The target is a polyketide cyclase from Nocardioidaceae.

Target sequence: MAGHIIHVHATIPAPAEQVWDVITDVAHADAVLRSVKECELLTEGEYDVGTRWSERRTLFGHHGAEQLHVVESDPPLRTVVEAEVGDDVIRTAYRLTPAGPDRTSTRLAMTTTVEMIQRSPVSRAMWAMFGGFSFDQSRKVLEHDLADIETEACRRAMTG

Starting minibinder sequence: GILKELLKIFKKFLENGDPEEFFKNMQKLFPDALFKDPNEKPKHPNPLQDIKDFLENDPEEIRKEAKEDFKKFIKKQAKKLEEFLKQ

Backbone model:
């Protein structure tokens, strides 16, 4: 089951800088994303490579707090984060592309890759039987995340 | 054997819609499929634990959607298993 990829995207009616500010505001992820029950920023300073935080959510067979860290940051167009889950790595790349004649909209693409290092024979059988459902539900969670990011980005744009 | 027992679990779930009973029966059939202590952090992703969490631990809107999707999924898997066992 190693190397699963989920790709979701949406066009958000807000400028890339606003969308960027929402997705990088990791200290408030639990206020923005319905899928995140708790979060805690673990490092100081502005969002950049080396920023670390924890999130409590269900994704790819995990519930409970997972630590994430920034691997790449190219504001306001691209960032890549990784979640450390035991021996496994979940990597999400965010790409923001300004859209429309006035750059008043943003295409946000999220690509999540799951690399699984070791599994027992029973684990392999369970992934063969049920893994498709698990990944399909995880895709729906990521689509909810996109919708929540849009809501918050638009909210901040109205109050800015 | 084990595939016939799995099919029985699937059919029972399709009949009564009880996800808690489904996971209990899956645990009996595959003892290593779920964690004994739900508070222990898993070392590796476990798709059956995933599904249980989607059905029980997420916000209500997500849980309702996941329950309907899971019923459809199990119906599909039961049909495949039934066809395999007839060969």
């Amino acid at each position: 089951m190693a190397g699963h990829i989920i790709h979701v995207h949406a066009t958000i009616p807000a400028p890339a800088e606003q969308v960027w500010d929402v997705i990088t505001d990791v200290a408030h992820a639990d206020a923005v994303l319905r899928s995140v029950k708790e979060c805690e920023l673990l490092t100081e300073g502005e969002y950049d490579v080396g920023t670390r935080w924890s999130e409590r959510r269900t994704l790819f067979g995990h519930h409970g707090a997972e630590q994430l860290h920034v691997v790449e940051s190219d504001p306001p167009l691209r960032t890549v984060v990784e979640a450390e889950v035991g021996d496994d790595v979940i990597r999400t790349a965010y790409r923001l592309t300004p859209a429309g004649p006035d750059r008043t909209s943003t295409r946000l693409a999220m690509t999540t890759t799951v690399e699984m290092i070791q599994r027992s024979p029973v684990s392999r059988a369970m992934w063969a039987m049920f893994g498709g459902f698990s990944f399909d539900q995880s895709r729906k969670v990521l689509e909810h995340d996109l919708a929540d990011i849009e809501t918050e980005a638009c909210r901040r744009a109205m109050t800015g | 054997g084990i595939l016939k027992e799995l099919l029985k679990i699937f059919k029972k779930f399709l009949e009564n819609g009880d996800p808690e009973e489904f996971f209990k029966n899956m645990q009996k059939l595959f003892p290593d499929a779920l964690f004994k202590d739900p508070n222990e952090k898993p070392k590796h992703p476990n798709p059956l634990q995933d599904i249980k969490d989607f059905l029980e631990n997420d916000p209500e809107e997500i849980r309702k959607e996941a329950k309907e999707d899971f019923k459809k999924f199990i119906k599909k898997q039961a049909k495949k298993l039934e066809e395999f066992l007839k060969q």

All structures and outcomes here are computed predictions, not measurements.

## Variant 1: D50E+D58E

Binder Asp50, in helix 3, touches target Phe60 and hydrogen-bonds to Ser134 and the Gly61 backbone, while binder loop residue Asp58 hydrogen-bonds to target Thr58. For predicted binding, D50E+D58E is inconsequential, and the starting design remains the reference. Glu50 only grazes target His63, but Glu58 forms a salt bridge with target Lys37. Losses at one lengthened side chain may offset gains at the other.

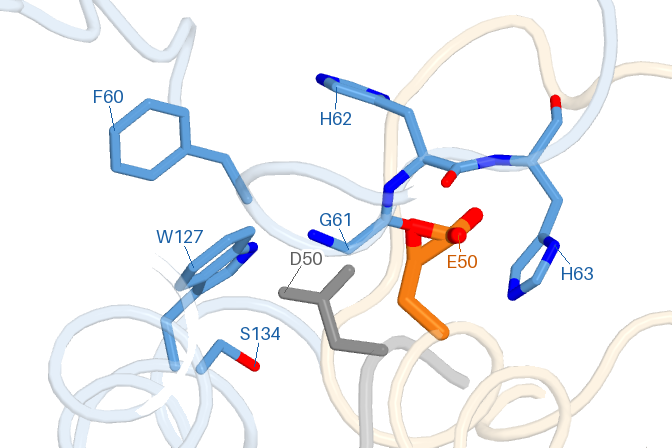
D50E is shown with the old side chain in gray, the new one in orange and target residues, including Phe60, Gly61 and Ser134, in blue. The close-ups each come from a single predicted structure, whose polar contacts are dashed; some don't hold up in repeat predictions, and the text doesn't count them.

## Variant 2: P47N+F70V

Binder Pro47, in helix 3, rests against target Met126, Trp127 and Phe130, and binder Phe70, in helix 4, meets target Phe133. Applied to this binder, P47N+F70V is predicted to be highly detrimental to binding and is dropped. No reliable bound arrangement emerges. A polar residue at 47, a smaller one at 70, or both may undermine packing on this hydrophobic patch.

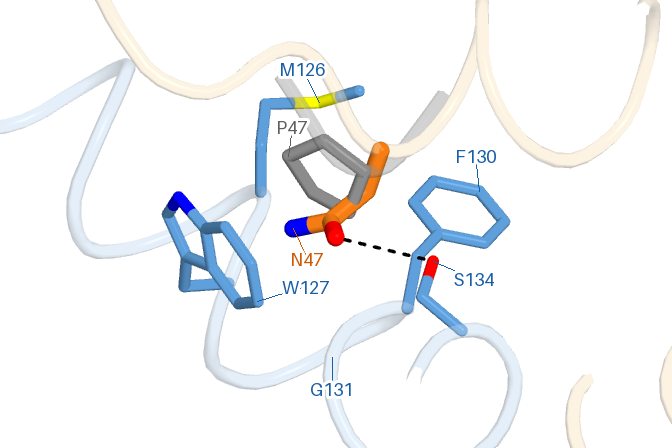
P47N is shown with target Met126, Trp127 and Phe130.

## Variant 3: H44Y+F70L

Binder loop residue His44 contacts target Asp87, and binder Phe70 contacts target Phe133. With H44Y+F70L, predicted binding is essentially unchanged, so the reference stands. Tyr44 hydrogen-bonds to target Arg119, and Leu70 still reaches Phe133. This suggests that the hydrophobic contact at 70 does not strictly require a ring.

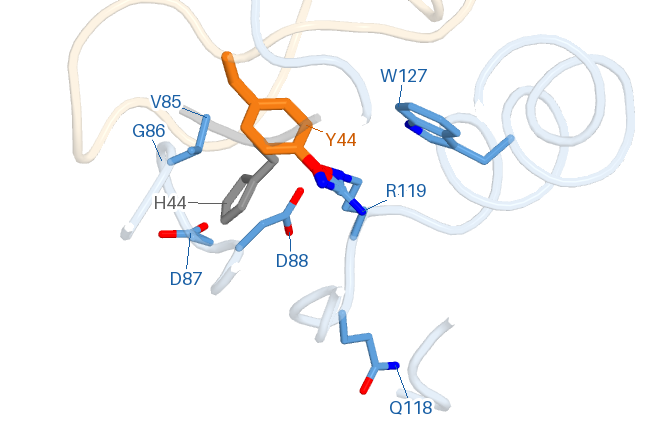
H44Y is shown with target Asp87 and Arg119.

## Variant 4: K43L+D69T

Binder loop residue Lys43 skims target Val85, Gly86 and Asp87. Binder Asp69, in helix 4, touches target Phe133, hydrogen-bonds to Gln137 and forms a salt bridge with Lys140. For predicted binding, K43L+D69T is beneficial, and this variant becomes the reference.

Leu43 makes only marginal contact, while Thr69 keeps the Phe133 contact and hydrogen-bonds to Gln137 and Lys140. Binder Glu65 also gains a hydrogen bond to Gln137. The rearranged polar network may help, but neither swap can be credited alone.

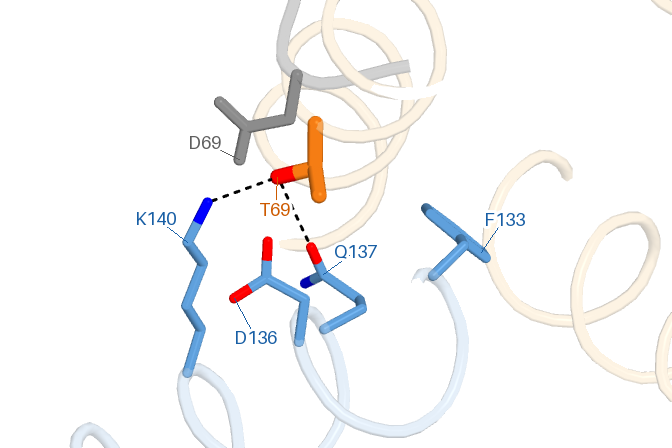
D69T is shown with target Phe133, Gln137 and Lys140.

## Variant 5: F54V+I74E

Binder Phe54, in helix 3, lies against target Thr58, Phe133 and Gln137, while binder Ile74, in helix 4, just reaches target Phe130. F54V+I74E is predicted to be highly detrimental to binding and is discarded. The binder can no longer be placed with confidence. Valine may leave a gap where the ring sat, and glutamate may bring an unpaired charge near a nonpolar surface.

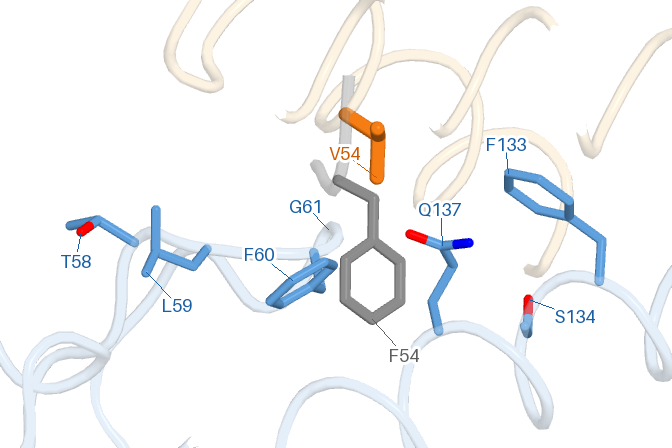
F54V is shown with target Thr58, Phe133 and Gln137.

## Variant 6: I62V+F70Y

In binder helix 4, Ile62 touches target Arg34 and Ser35, and Phe70 touches target Phe133. With I62V+F70Y, predicted binding is greatly weakened relative to the reference, which is retained. Val62 has no consistent contact, whereas Tyr70 stays on Phe133. The shorter reach of valine or the cost of burying a hydroxyl could be responsible.

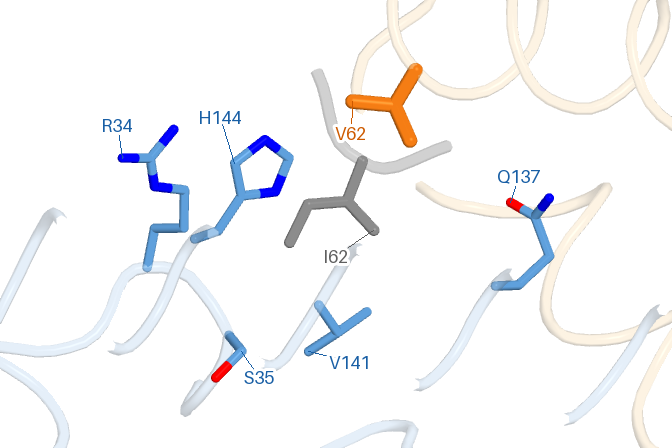
I62V is shown with target Arg34, Ser35 and Val141.

## Variant 7: A66H+F70W

Also in binder helix 4, Ala66 sits against target Gln137, a turn away from Phe70 on target Phe133. For predicted binding, A66H+F70W is very harmful and is not kept. His66 hydrogen-bonds to Gln137 and Trp70 spans target Phe130 and Phe133, but binder Pro45, Gln49 and Phe54 lose contacts. The bulkier side chains may shift the binder at the expense of its fit elsewhere.

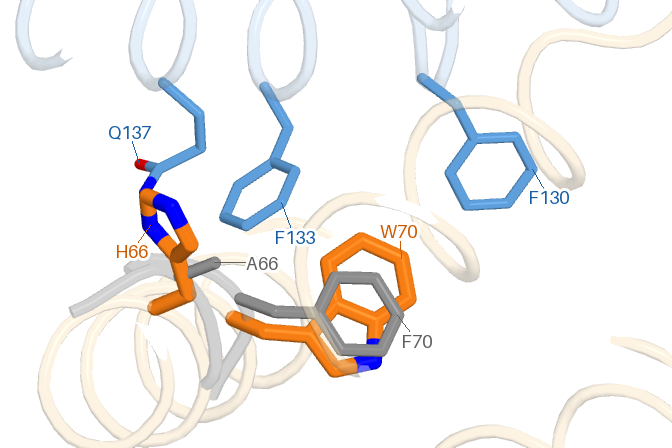
A66H+F70W is shown with target Phe130, Phe133 and Gln137.

## Variant 8: E61K

Binder Glu61, in helix 4, forms a salt bridge with target Arg34. Applied alone, E61K is predicted to be highly detrimental to binding and is rejected. Lys61 finds no stable partner, and neighboring Ile62 loses target Ser35. The charge reversal probably replaces attraction to Arg34 with repulsion.

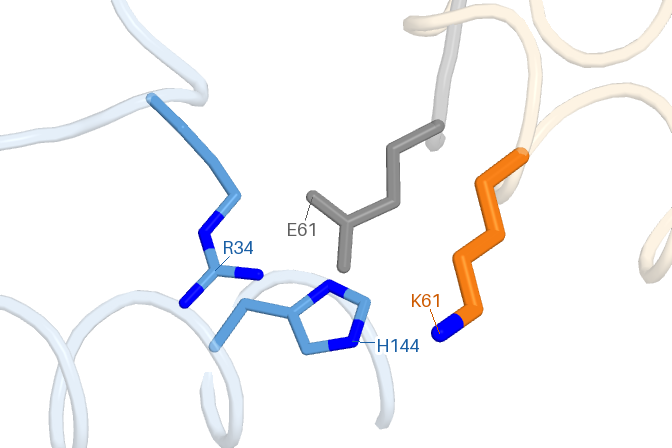
E61K is shown with target Arg34 and His144.

## Variant 9: M26Q+F73I

Binder Met26, in helix 2, touches target Phe130, and binder Phe73, in helix 4, covers target Phe130, Gly132 and Phe133. With M26Q+F73I, predicted binding falls far below the reference, which stays in place. The modelled complex is too uncertain to assign contacts. Added polarity, loss of the ring, or both plausibly disrupt the hydrophobic enclosure of Phe130.

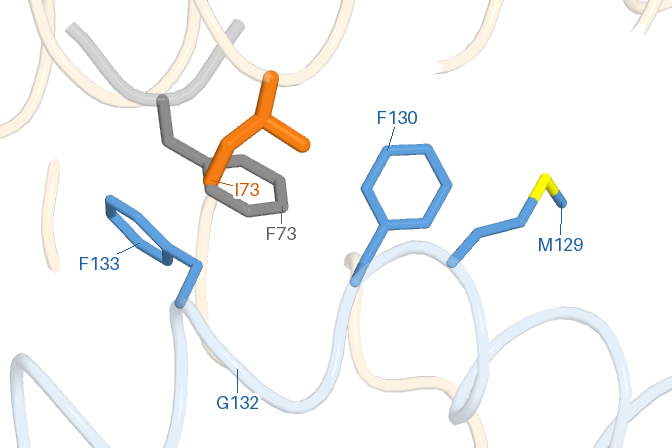
F73I is shown with target Phe130, Gly132 and Phe133.

## Variant 10: A33L

Binder loop residue Ala33 makes glancing contact with target Val122. For predicted binding, A33L is harmful and is set aside. Leu33 reaches target Val122 and Met126, yet the binder loses contacts elsewhere, including the hydrogen bond from its Glu65 to target Gln137. Accommodating leucine may displace the binder enough to outweigh the local gain.

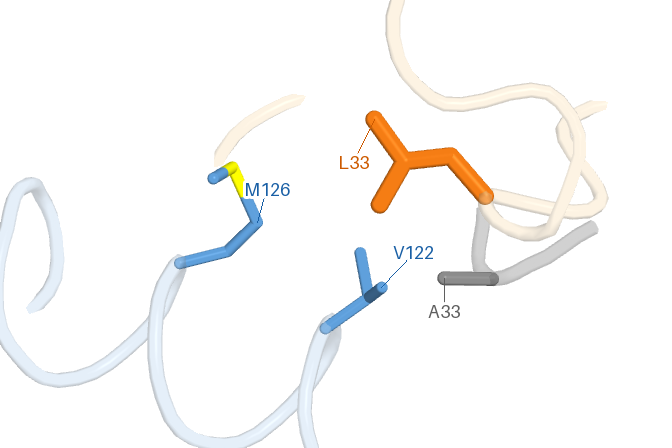
A33L is shown with target Val122 and Met126, with the old binder laid onto the new pose.

## Variant 11: N57S+E65K

Binder loop residue Asn57 hydrogen-bonds to target Thr58. Binder Glu65, in helix 4, hydrogen-bonds to target Gln137 and His144 and lies against Lys140. Applied to this binder, N57S+E65K is predicted to be detrimental to binding and is dropped. Neither new residue keeps a consistent contact. Serine may be too short to reach Thr58, and Lys140 may repel the new lysine.

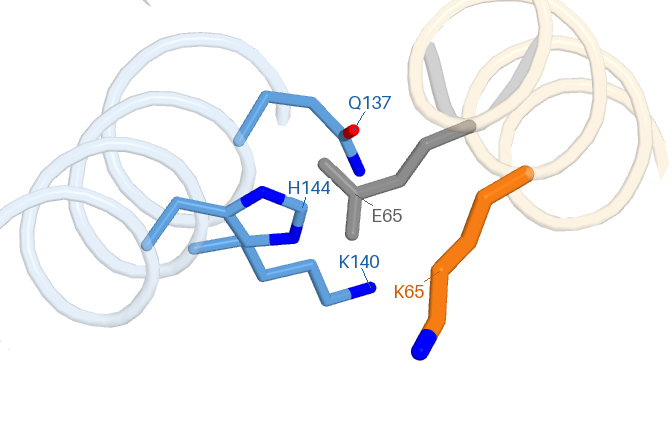
E65K is shown with target Gln137, Lys140 and His144.

## Variant 12: P45I+D53N

Binder loop residue Pro45 touches target Gly61, Asp88 and Trp127, and binder Asp53, in helix 3, hydrogen-bonds to target His63. With P45I+D53N, predicted binding improves, and both swaps enter the reference.

Ile45 nestles among target Val85, Asp88, Ile90, Met116 and Trp127, and its backbone hydrogen-bonds to Asp88. Asn53 retains only faint contacts. Isoleucine offers a branched hydrophobic side chain and the backbone NH that proline lacks, which may explain the gain, although the swap is not tested alone.

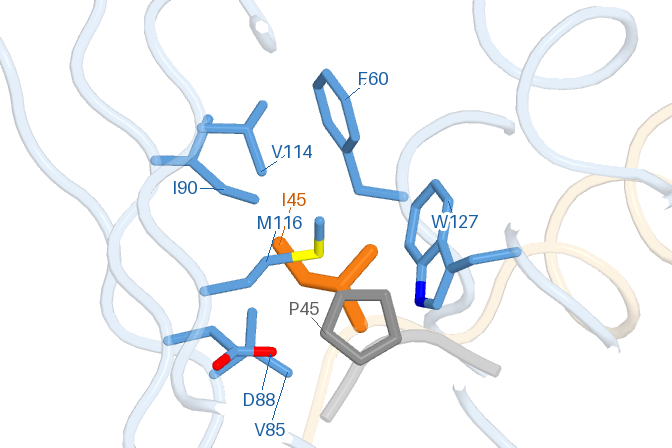
P45I is shown with target Val85, Asp88, Ile90, Met116 and Trp127.

## Variant 13: D50Y+F70W

Binder Asp50 now hydrogen-bonds to target Ser134 and the backbone of Phe60 and Gly61, while binder Phe70 touches target Phe133. For predicted binding, D50Y+F70W is harmful and is not adopted. Tyr50 spreads over more of the target and hydrogen-bonds to its Ser138, and Trp70 again spans target Phe130 and Phe133. Losing the aspartate's bonds is tolerated in variant 1, so excess bulk at either position seems the likelier cause.

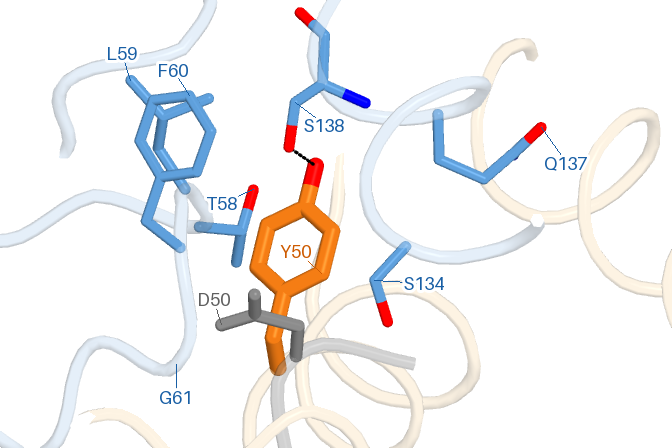
D50Y is shown with target Phe60, Gly61, Ser134 and Ser138.

## Variant 14: P59D

Binder loop residue Pro59 rests against target Arg34. Applied alone, P59D is predicted to be beneficial for binding and joins the reference. Asp59 touches the same arginine, so the contacts do not explain the gain. A negative charge near Arg34 may be favorable even without a modelled salt bridge.

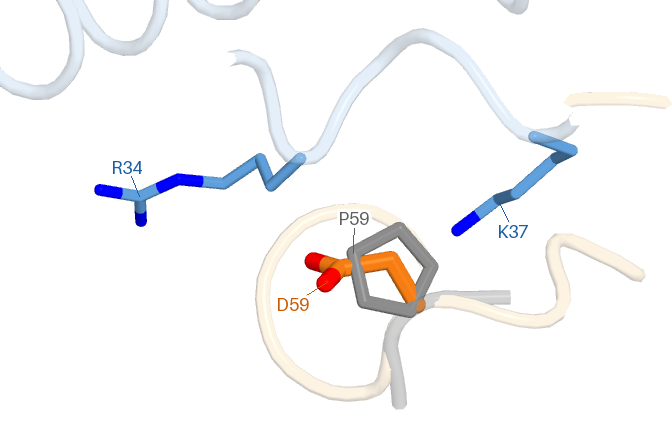
P59D is shown with target Arg34 and Lys37.

## Variant 15: F35T+I45N

Binder loop residue Phe35 touches target His63, and binder Ile45 occupies the patch around target Phe60, Val85, Ile90 and Trp127. With F35T+I45N, predicted binding is weakened relative to the reference, which is retained. Thr35 has no persistent contact, and Asn45 trades the patch for a hydrogen bond to the backbone of target Ile117. A polar amide probably suits that nonpolar site poorly, though F35T may also contribute.

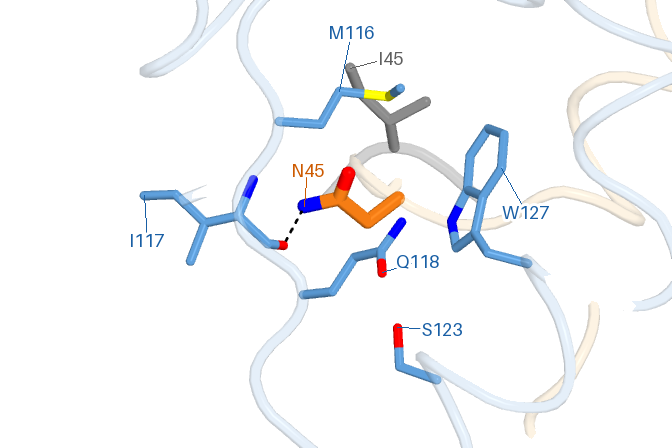
I45N is shown with target Met116, Ile117 and Trp127, with the old binder laid onto the new pose.

## Variant 16: F35P+T69D

Binder Phe35 contacts target His63, and binder Thr69 hydrogen-bonds to target Gln137. For predicted binding, F35P+T69D is beneficial, and this variant becomes the reference.

Pro35 makes no lasting contact, which suggests that the His63 contact is dispensable. Asp69 keeps the bond to Gln137, touches target Phe133 and restores the salt bridge to Lys140. That bridge or a stiffer loop could help. However, the opposite swap at 69 accompanies a gain in variant 4, so aspartate is not shown to be superior to threonine.

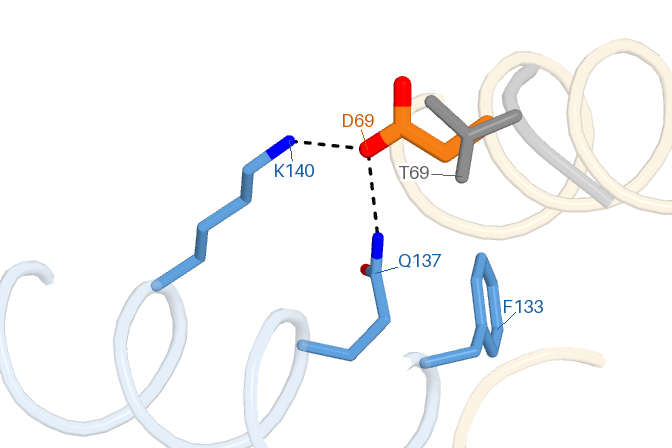
T69D is shown with target Phe133, Gln137 and Lys140.

## Final design and target preferences

Variant 16 is the best design overall, with predicted binding far better than at the start. It carries F35P+K43L+P45I+D53N+P59D, with position 69 back to aspartate, and its interface is predicted with confidence.

Final sequence: GILKELLKIFKKFLENGDPEEFFKNMQKLFPDALPKDPNEKPLHINPLQDIKNFLENDDEEIRKEAKEDFKKFIKKQAKKLEEFLKQ

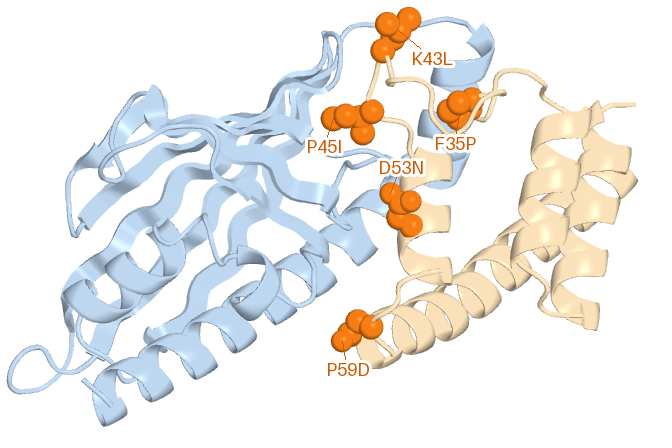
The final complex is shown with the target in pale blue, the binder in pale orange and side chains that differ from the start as orange spheres.

The predictions favor a hydrophobic face against target Met126, Phe130 and Phe133, built from binder residues including Met26, Pro47, Ile51, Phe70 and Phe73. They also favor a branched nonpolar side chain at binder position 45, facing target Val85, Ile90 and Trp127, and retention of binder Phe54 and Ile62. At binder position 70, leucine appears tolerated, whereas valine, tyrosine and tryptophan occur only in poorer variants. These preferences rest on paired swaps and remain tentative.

Around that face, the predictions favor complementary charge. The clearest evidence, from single swaps, supports acidic residues at binder positions 59 and 61 beside target Arg34. Binder Glu65 and either aspartate or threonine at 69 suit the polar stretch of target Gln137, Lys140 and His144. The changes to avoid are lysines facing these basic sites, polar or much smaller residues in the hydrophobic face, and added bulk at binder positions 33, 50, 66 and 70, where extra local contacts accompany weaker predicted binding.